# Design review: a helical minibinder against a bacteriocin

The target was a bacteriocin from Pseudomonadota, with this sequence: MKELTLNEMEYISGGFNLFGAASSFASFVANSGVGFTSFVLTSGTAFASFVGDSAMAFGSFLTGQSNWETFVTAGKENWGSFVNTAGNSWNTFVNNAASDWNTFLTKASA

The starting design was a 69-residue minibinder: DLRRKLLERLFKNLKRIMHEATEEAKRQNERMLDAAGASKGAKKLVFNFLDFLEFMAVKEMNKLEARAQ

Predicted complex (target, then binder):
């Protein structure tokens, strides 16, 4: 990534671009904060479901309602579901945060 | 000299405004996390993330300040 030169910053910044950068940071941190918080909550809920579902599958194996292969398969499926859910939420967050960060950098350079 | 002191004051004020925005974001997200019943660990993770965002932005502002001096 190219950094702005001192002369470019002085030419285009005239004081307003520096305040514009600070203002656009406020939007970036607010929106990215909500996005990251949503990811944390979604992933935490999905992980709790993985733990609960896998514990139930293990209980079924211990009581003879299922066999070891069935338990292992359920565990793999439950983990896959967690990874997919958390991964989708992360990708949404990253895409939105990257867009907002680019806006911040553009305002700083304008 | 006078120019250097003015630039230092300007950048200090801009970083303060950025810090205040980060702290407001922390309060807003703390309310979201509380409403969802989130753990202390989740709050700490979110607060650390927001501090990291401020760190990245301050790092960019420090580069600009150094070039201006």
């Amino acid at each position: 990534m190219k950094e702005l030169t001192l002369n470019e910053m002085e030419y285009i910044s005239g004081g307003f671009n520096l305040f514009g950068a600070a203002s656009s940071f406020a939007s970036f941190v607010a929106n990215s904060g909500v996005g990251f918080t949503s990811f944390v909550l979604t992933s935490g809920t999905a992980f709790a479901s993985f733990v609960g579902d896998s514990a139930m599958a293990f209980g079924s194996f211990l009581t003879g309602q299922s066999n070891w292969e069935t338990f292992v398969t359920a565990g793999k499926e439950n983990w896959g579901s967690f990874v997919n859910t958390a991964g989708n939420s992360w990708n949404t967050f990253v895409n939105n945060a990257a867009s907002d960060w680019n806006t911040f950098l553009t305002k700083a350079s304008a | 000299d006078l120019r250097r002191k003015l630039l230092e004051r300007l950048f200090k004020n801009l970083k303060r405004i950025m810090h205040e925005a980060t702290e407001e974001a922390k309060r807003q997200n703390e309310r979201m996390l509380d409403a969802a019943g989130a753990s202390k660990g989740a709050k700490k993770l979110v607060f650390n993330f927001l501090d990291f965002l401020e760190f990245m932005a301050v790092k960019e502002m420090n580069k600009l300040e150094a070039r201006a001096q």

All structures and binding effects described here were predicted by a model, and none is an experimental finding.

The binder laid two helices against a largely hydrophobic surface. Helix 1 ran from target Leu18 to Leu41, with binder Asn29 hydrogen-bonding to target Thr37 along the way. Helix 2 faced an aromatic stretch of the target that included Phe36, Phe93, Trp101 and Phe104. Each mutant was made from, and compared with, the best design so far, called the incumbent.

## The aromatic face and the Thr37 patch

Compared with the incumbent, the binder carrying p.Ala57Met showed a loss of predicted affinity. Binder Ala57, on helix 2, had nestled against target Phe25, Trp101 and Phe104. The mutant could not be placed reliably, perhaps because those rings left too little room for methionine.

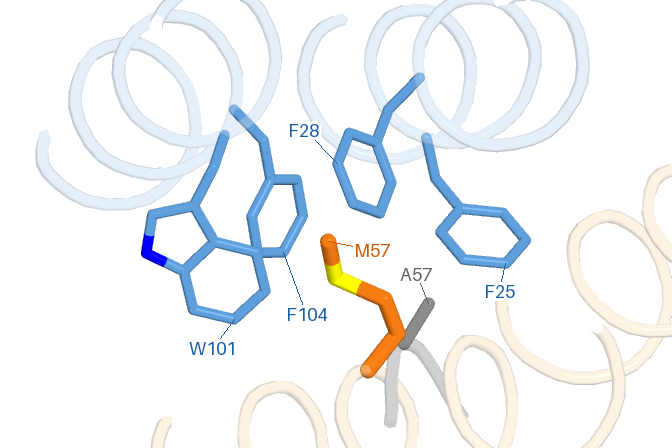
Binder p.Ala57Met, with the old side chain gray, the new one orange, and target Phe25, Phe28, Trp101 and Phe104 blue. Dashes in these pictures mark polar contacts in a single prediction; only those that persist from model to model count as bonds in the text.

With p.Met32His in place, the binder was predicted to underperform the incumbent. Methionine had reached from helix 1 to target Val34 and Thr37, whereas the mutant had no dependable binding mode. A rigid, polar ring probably suited that surface less than a flexible, nonpolar chain.

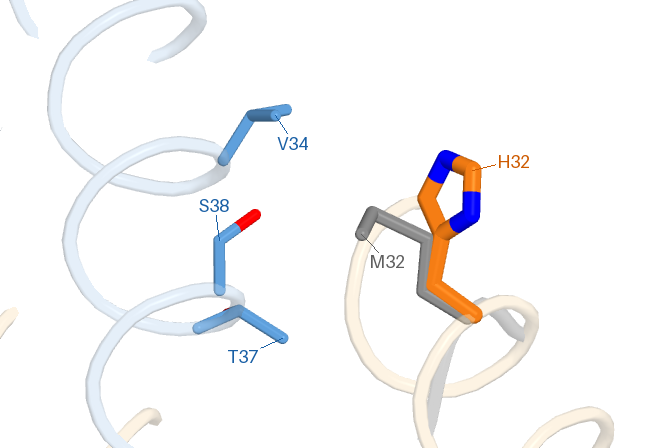
Binder p.Met32His, overlaid on the earlier pose, near target Val34, Thr37 and Ser38.

Given p.Asn29Thr and p.Ala36Thr, the binder was expected to bind less strongly. On helix 1, Asn29 had met target Gly33 and Thr37, and Ala36 had touched target Leu41. The mutant's placement was uncertain. Threonine may have been too short to keep the Thr37 hydrogen bond, but either substitution could have been responsible.

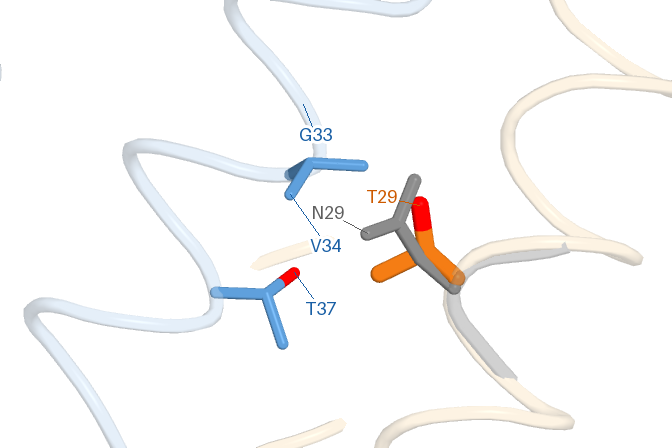
Binder p.Asn29Thr, overlaid on the earlier pose, near target Gly33, Val34 and Thr37.

The mutant combining p.Asn29Val and p.Met61Leu was predicted to bind less tightly than the incumbent. No convincing complex emerged. Binder Met61, on helix 2, had lacked a consistent partner, so valine's inability to hydrogen-bond to target Thr37 was the likelier, though unproven, cause.

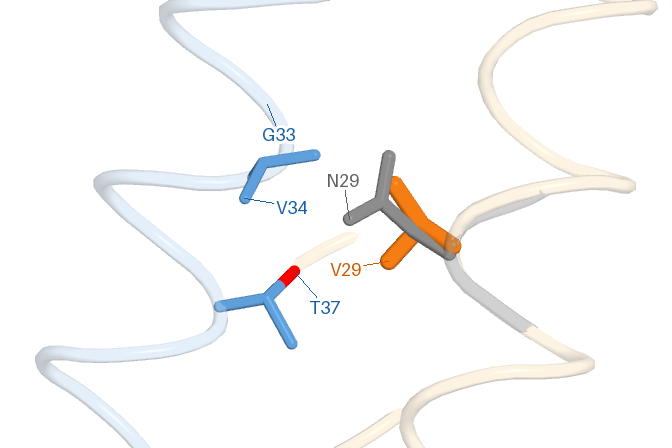
Binder p.Asn29Val, overlaid on the earlier pose, near target Gly33, Val34 and Thr37.

## The interface centre and the target's N-terminal region

Carrying p.Leu53Val and p.Arg67Lys, the binder bound better than the incumbent in the model, and both helix 2 substitutions were carried forward. Binder position 53 kept target Phe28 and traded Val29 for Phe25, while position 67 had no lasting contact before or after. Binder Leu10, Phe49 and Leu64 gained target Met9, Ser32 and Ala108, respectively. This suggested a shift in seating, attributable to neither substitution alone.

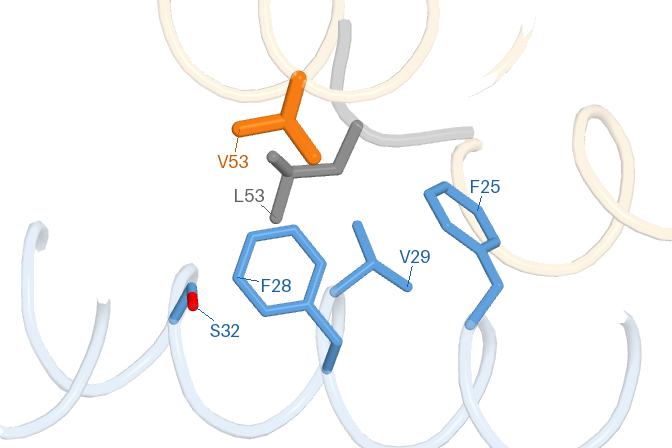
Binder p.Leu53Val among target Phe25, Phe28, Val29 and Ser32.

Next came p.Leu10Arg, which gave a tighter predicted binder and became the incumbent. Leucine, on helix 1, had contacted target Leu4, Met9, Ile12 and Leu18, while arginine only grazed Leu18. Binder Arg3 also lost its hydrogen bond to the backbone of target Ile12, and binder Leu6 left the same residue. These losses did not explain the improvement.

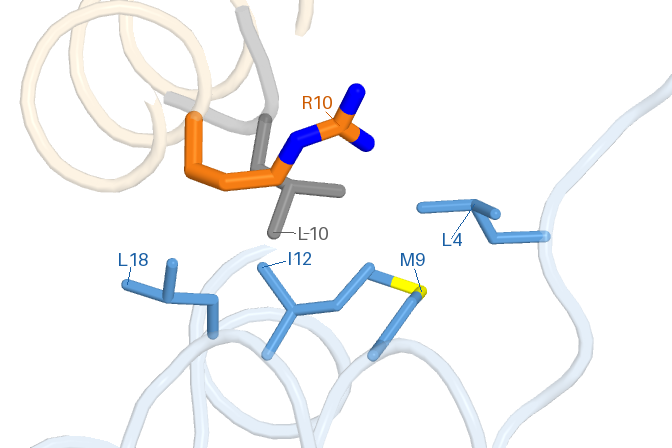
Binder p.Leu10Arg beside target Leu4, Met9, Ile12 and Leu18.

Relative to the incumbent, the binder carrying p.Thr22Val and p.Val53Ile showed essentially no change in computed affinity, and neither was kept. Binder Val22, on helix 1, firmed up threonine's marginal contact with target Phe25 and Val29. Binder Ile53 retained target Phe28 and exchanged Phe25 for Val29. The effects may have been small or offsetting.

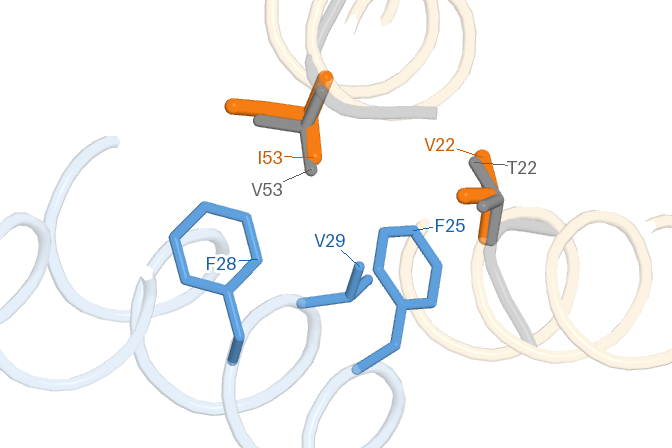
Binder p.Val53Ile and p.Thr22Val with target Phe25, Phe28 and Val29.

With p.Thr22Ser and p.Asn29Val in place, the binder fell far short of the incumbent in predicted binding. Its position on the target became unreliable. Binder Thr22 had only brushed target Phe25 and Val29, so suspicion again fell on removing the hydrogen bond to target Thr37, although serine may also have weakened the helix.

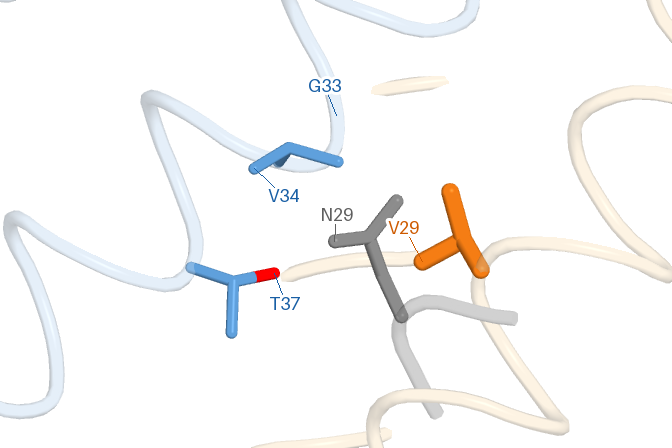
Binder p.Asn29Val facing target Gly33, Val34 and Thr37.

## The surfaces around Phe36 and Leu18

Edited by p.Phe49Trp and p.Met56Tyr, the binder was expected to bind less strongly. Both helix 2 positions kept their target partners: Ser32, Phe36 and Phe93 for the first, and Trp101 for the second. Binder Phe11 even gained target Phe16. Extra bulk may have strained the fit, but the contacts offered no clear reason.

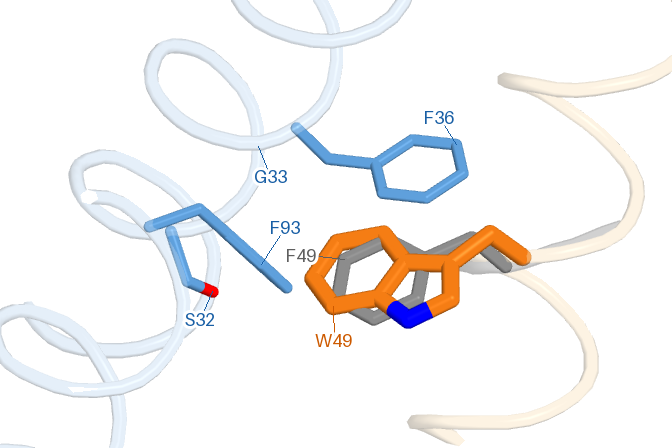
Binder p.Phe49Trp among target Ser32, Gly33, Phe36 and Phe93.

The p.Leu14Tyr mutant was predicted to bind less tightly than the incumbent. Leucine, on helix 1, had covered target Leu18, Ala21 and Ala22. Tyrosine traded Ala21 for Phe19 and hydrogen-bonded to target Glu10, while binder Met61 lost target Phe104. The new bond apparently did not repay the altered packing.

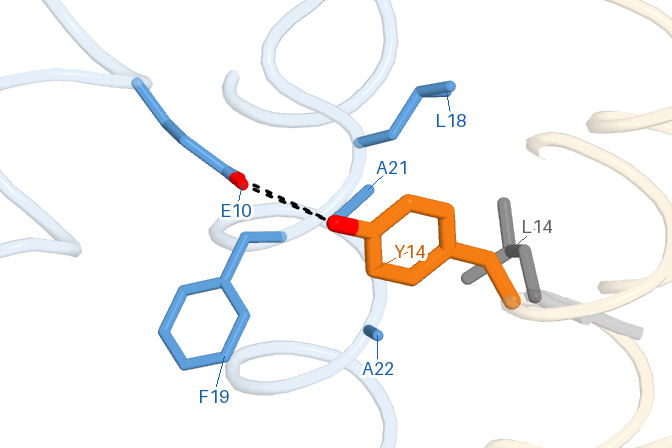
Binder p.Leu14Tyr with target Glu10, Leu18, Phe19, Ala21 and Ala22.

Carrying p.Phe49Met, the binder bound worse than the incumbent in the model. Methionine held target Phe36 but gave up Ser32 and Phe93, suggesting that a broad, flat ring bridged these residues better than a slender chain.

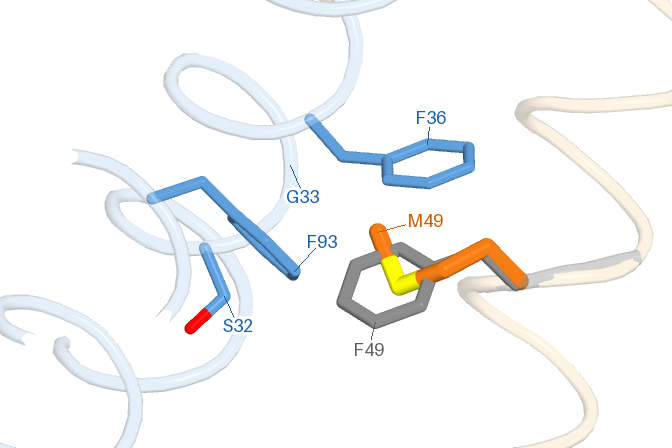
Binder p.Phe49Met among target Ser32, Gly33, Phe36 and Phe93.

The next substitution, p.Leu6Phe, gave a binder predicted to be about as tight as the incumbent, and was not kept. Leucine, early in helix 1, had no regular partner, whereas phenylalanine reached target Ile12. That peripheral contact seemed to add little.

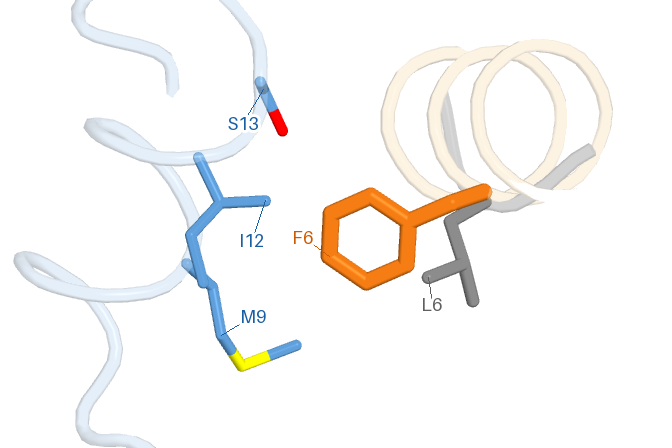
Binder p.Leu6Phe near target Met9, Ile12 and Ser13.

## Along the target helix from Leu18 to Leu41

Against the incumbent, the binder carrying p.Arg10Leu and p.Asn29Ala showed a large loss of predicted affinity. It could not be positioned with confidence. Restoring leucine undid an earlier gain near target Leu18, and alanine removed the amide that had bonded to target Thr37, so both plausibly contributed.

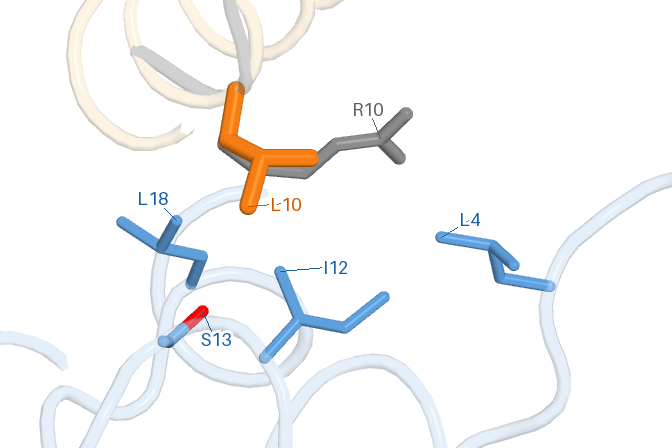
Binder p.Arg10Leu, overlaid on the earlier pose, near target Leu4, Ile12, Ser13 and Leu18.

Given p.Asn29Met alone, the binder was expected to bind far less strongly. No trustworthy arrangement was found, and this time binder position 29 was isolated. Asparagine had lain against target Gly33 while bonding to Thr37. Its compact amide probably supplied a reach and polarity that none of the replacements matched.

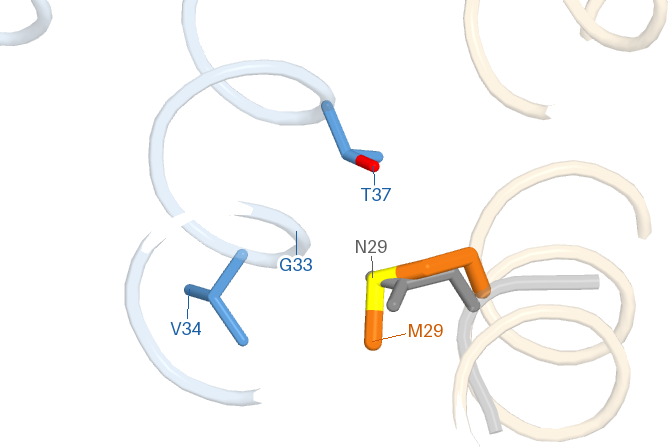
Binder p.Asn29Met facing target Gly33, Val34 and Thr37.

The p.Leu45Phe mutant was predicted to bind less tightly than the incumbent. Leucine, on helix 2, had only skimmed target Phe36, while phenylalanine engaged both Phe36 and Val40. The added contact left the decline unexplained.

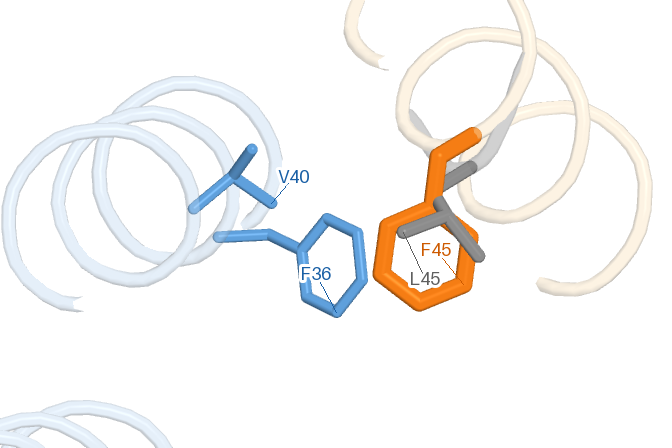
Binder p.Leu45Phe beside target Phe36 and Val40.

Carrying p.Val53Leu, the binder bound better than the incumbent in the model, and this return to the starting residue was kept. Leucine retained target Phe28 and moved from Phe25 back to Val29. Binder Leu7 and Phe11 gained target Phe16, and binder Leu45 settled against target Phe36. The earlier paired gain may therefore have owed nothing to valine, or the preference may have changed once binder Arg10 was present.

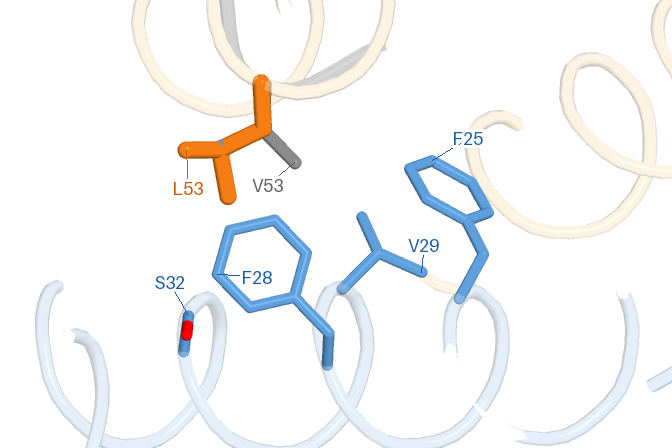
Binder p.Val53Leu among target Phe25, Phe28, Val29 and Ser32.

When p.Leu14Glu and p.Leu50Tyr were evaluated together, the result was a far looser predicted binder. Binder Glu14 kept target Leu18 but lost Ala21 and Ala22, while Tyr50, on helix 2, pressed against target Val29 and Gly33, which leucine had scarcely reached. Along helix 1, Leu6, Arg10 and Phe11 gained contacts, but Leu7, Ala25 and Asn29 lost target Phe16, Val29 and Gly33, respectively. A charge on a nonpolar patch, crowding by tyrosine, or both could have been responsible.

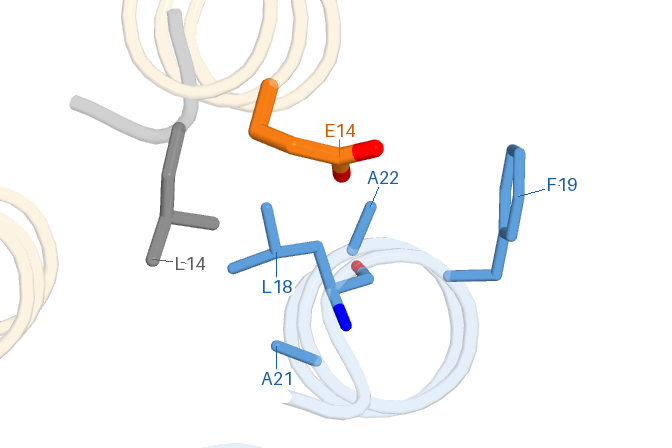
Binder p.Leu14Glu with target Leu18, Phe19, Ala21 and Ala22.

## The ends of the interface

Compared with the incumbent, the binder carrying p.Ala36Met showed a loss of computed affinity. Methionine, like alanine, touched target Leu41, while distant binder Leu7 and Ala68 both lost target Phe16. The longer side chain found no new partner and may have tilted the binder.

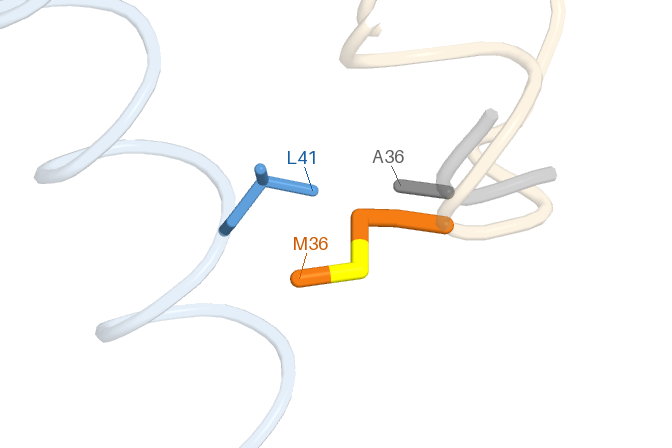
Binder p.Ala36Met beside target Leu41.

With p.Leu64Lys in place, the binder was predicted to outperform the incumbent, and the substitution was kept. Leucine, late in helix 2, had rested on target Ala108. Lysine instead lay against target Phe16 and hydrogen-bonded to Ser109, although binder Leu7 and Ala68 lost Phe16. Its hydrocarbon stem and charged tip plausibly suited this mixed site.

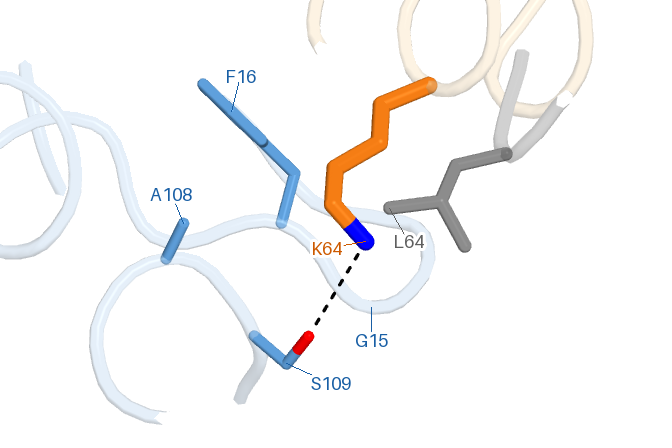
Binder p.Leu64Lys with target Gly15, Phe16, Ala108 and Ser109.

## The whole interface

The best design carried p.Leu10Arg, p.Leu64Lys and p.Arg67Lys. It ranked far above the start in predicted binding, and its interface was modelled with confidence.

Its sequence was: DLRRKLLERRFKNLKRIMHEATEEAKRQNERMLDAAGASKGAKKLVFNFLDFLEFMAVKEMNKKEAKAQ

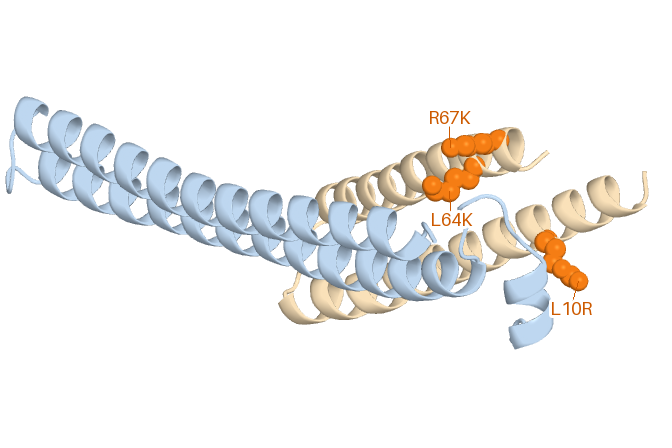
The final complex, with the target pale blue, the binder pale orange, and side chains that differ from the start as orange spheres.

The predictions favored a hydrophobic interface with asparagine at binder position 29, hydrogen-bonded to target Thr37. On helix 1, they preferred Leu14 over target Ala21 and Ala22, flexible Met32 beside target Val34, and small Ala36 against target Leu41. On helix 2, they preferred aromatic Phe49 at target Phe36 and Phe93, aliphatic Leu45 at target Phe36, Leu53 (in the final background) at target Phe28 and Val29, and small Ala57 against target Phe25 and Phe104.

At the edges, long basic side chains were favored at binder positions 10 and 64, though only Lys64 had contacts to explain it, and Lys67 was never tested alone. The predictions argued against replacing binder Asn29, putting polar groups on the nonpolar patches, or enlarging side chains that already fitted, even where that added contacts.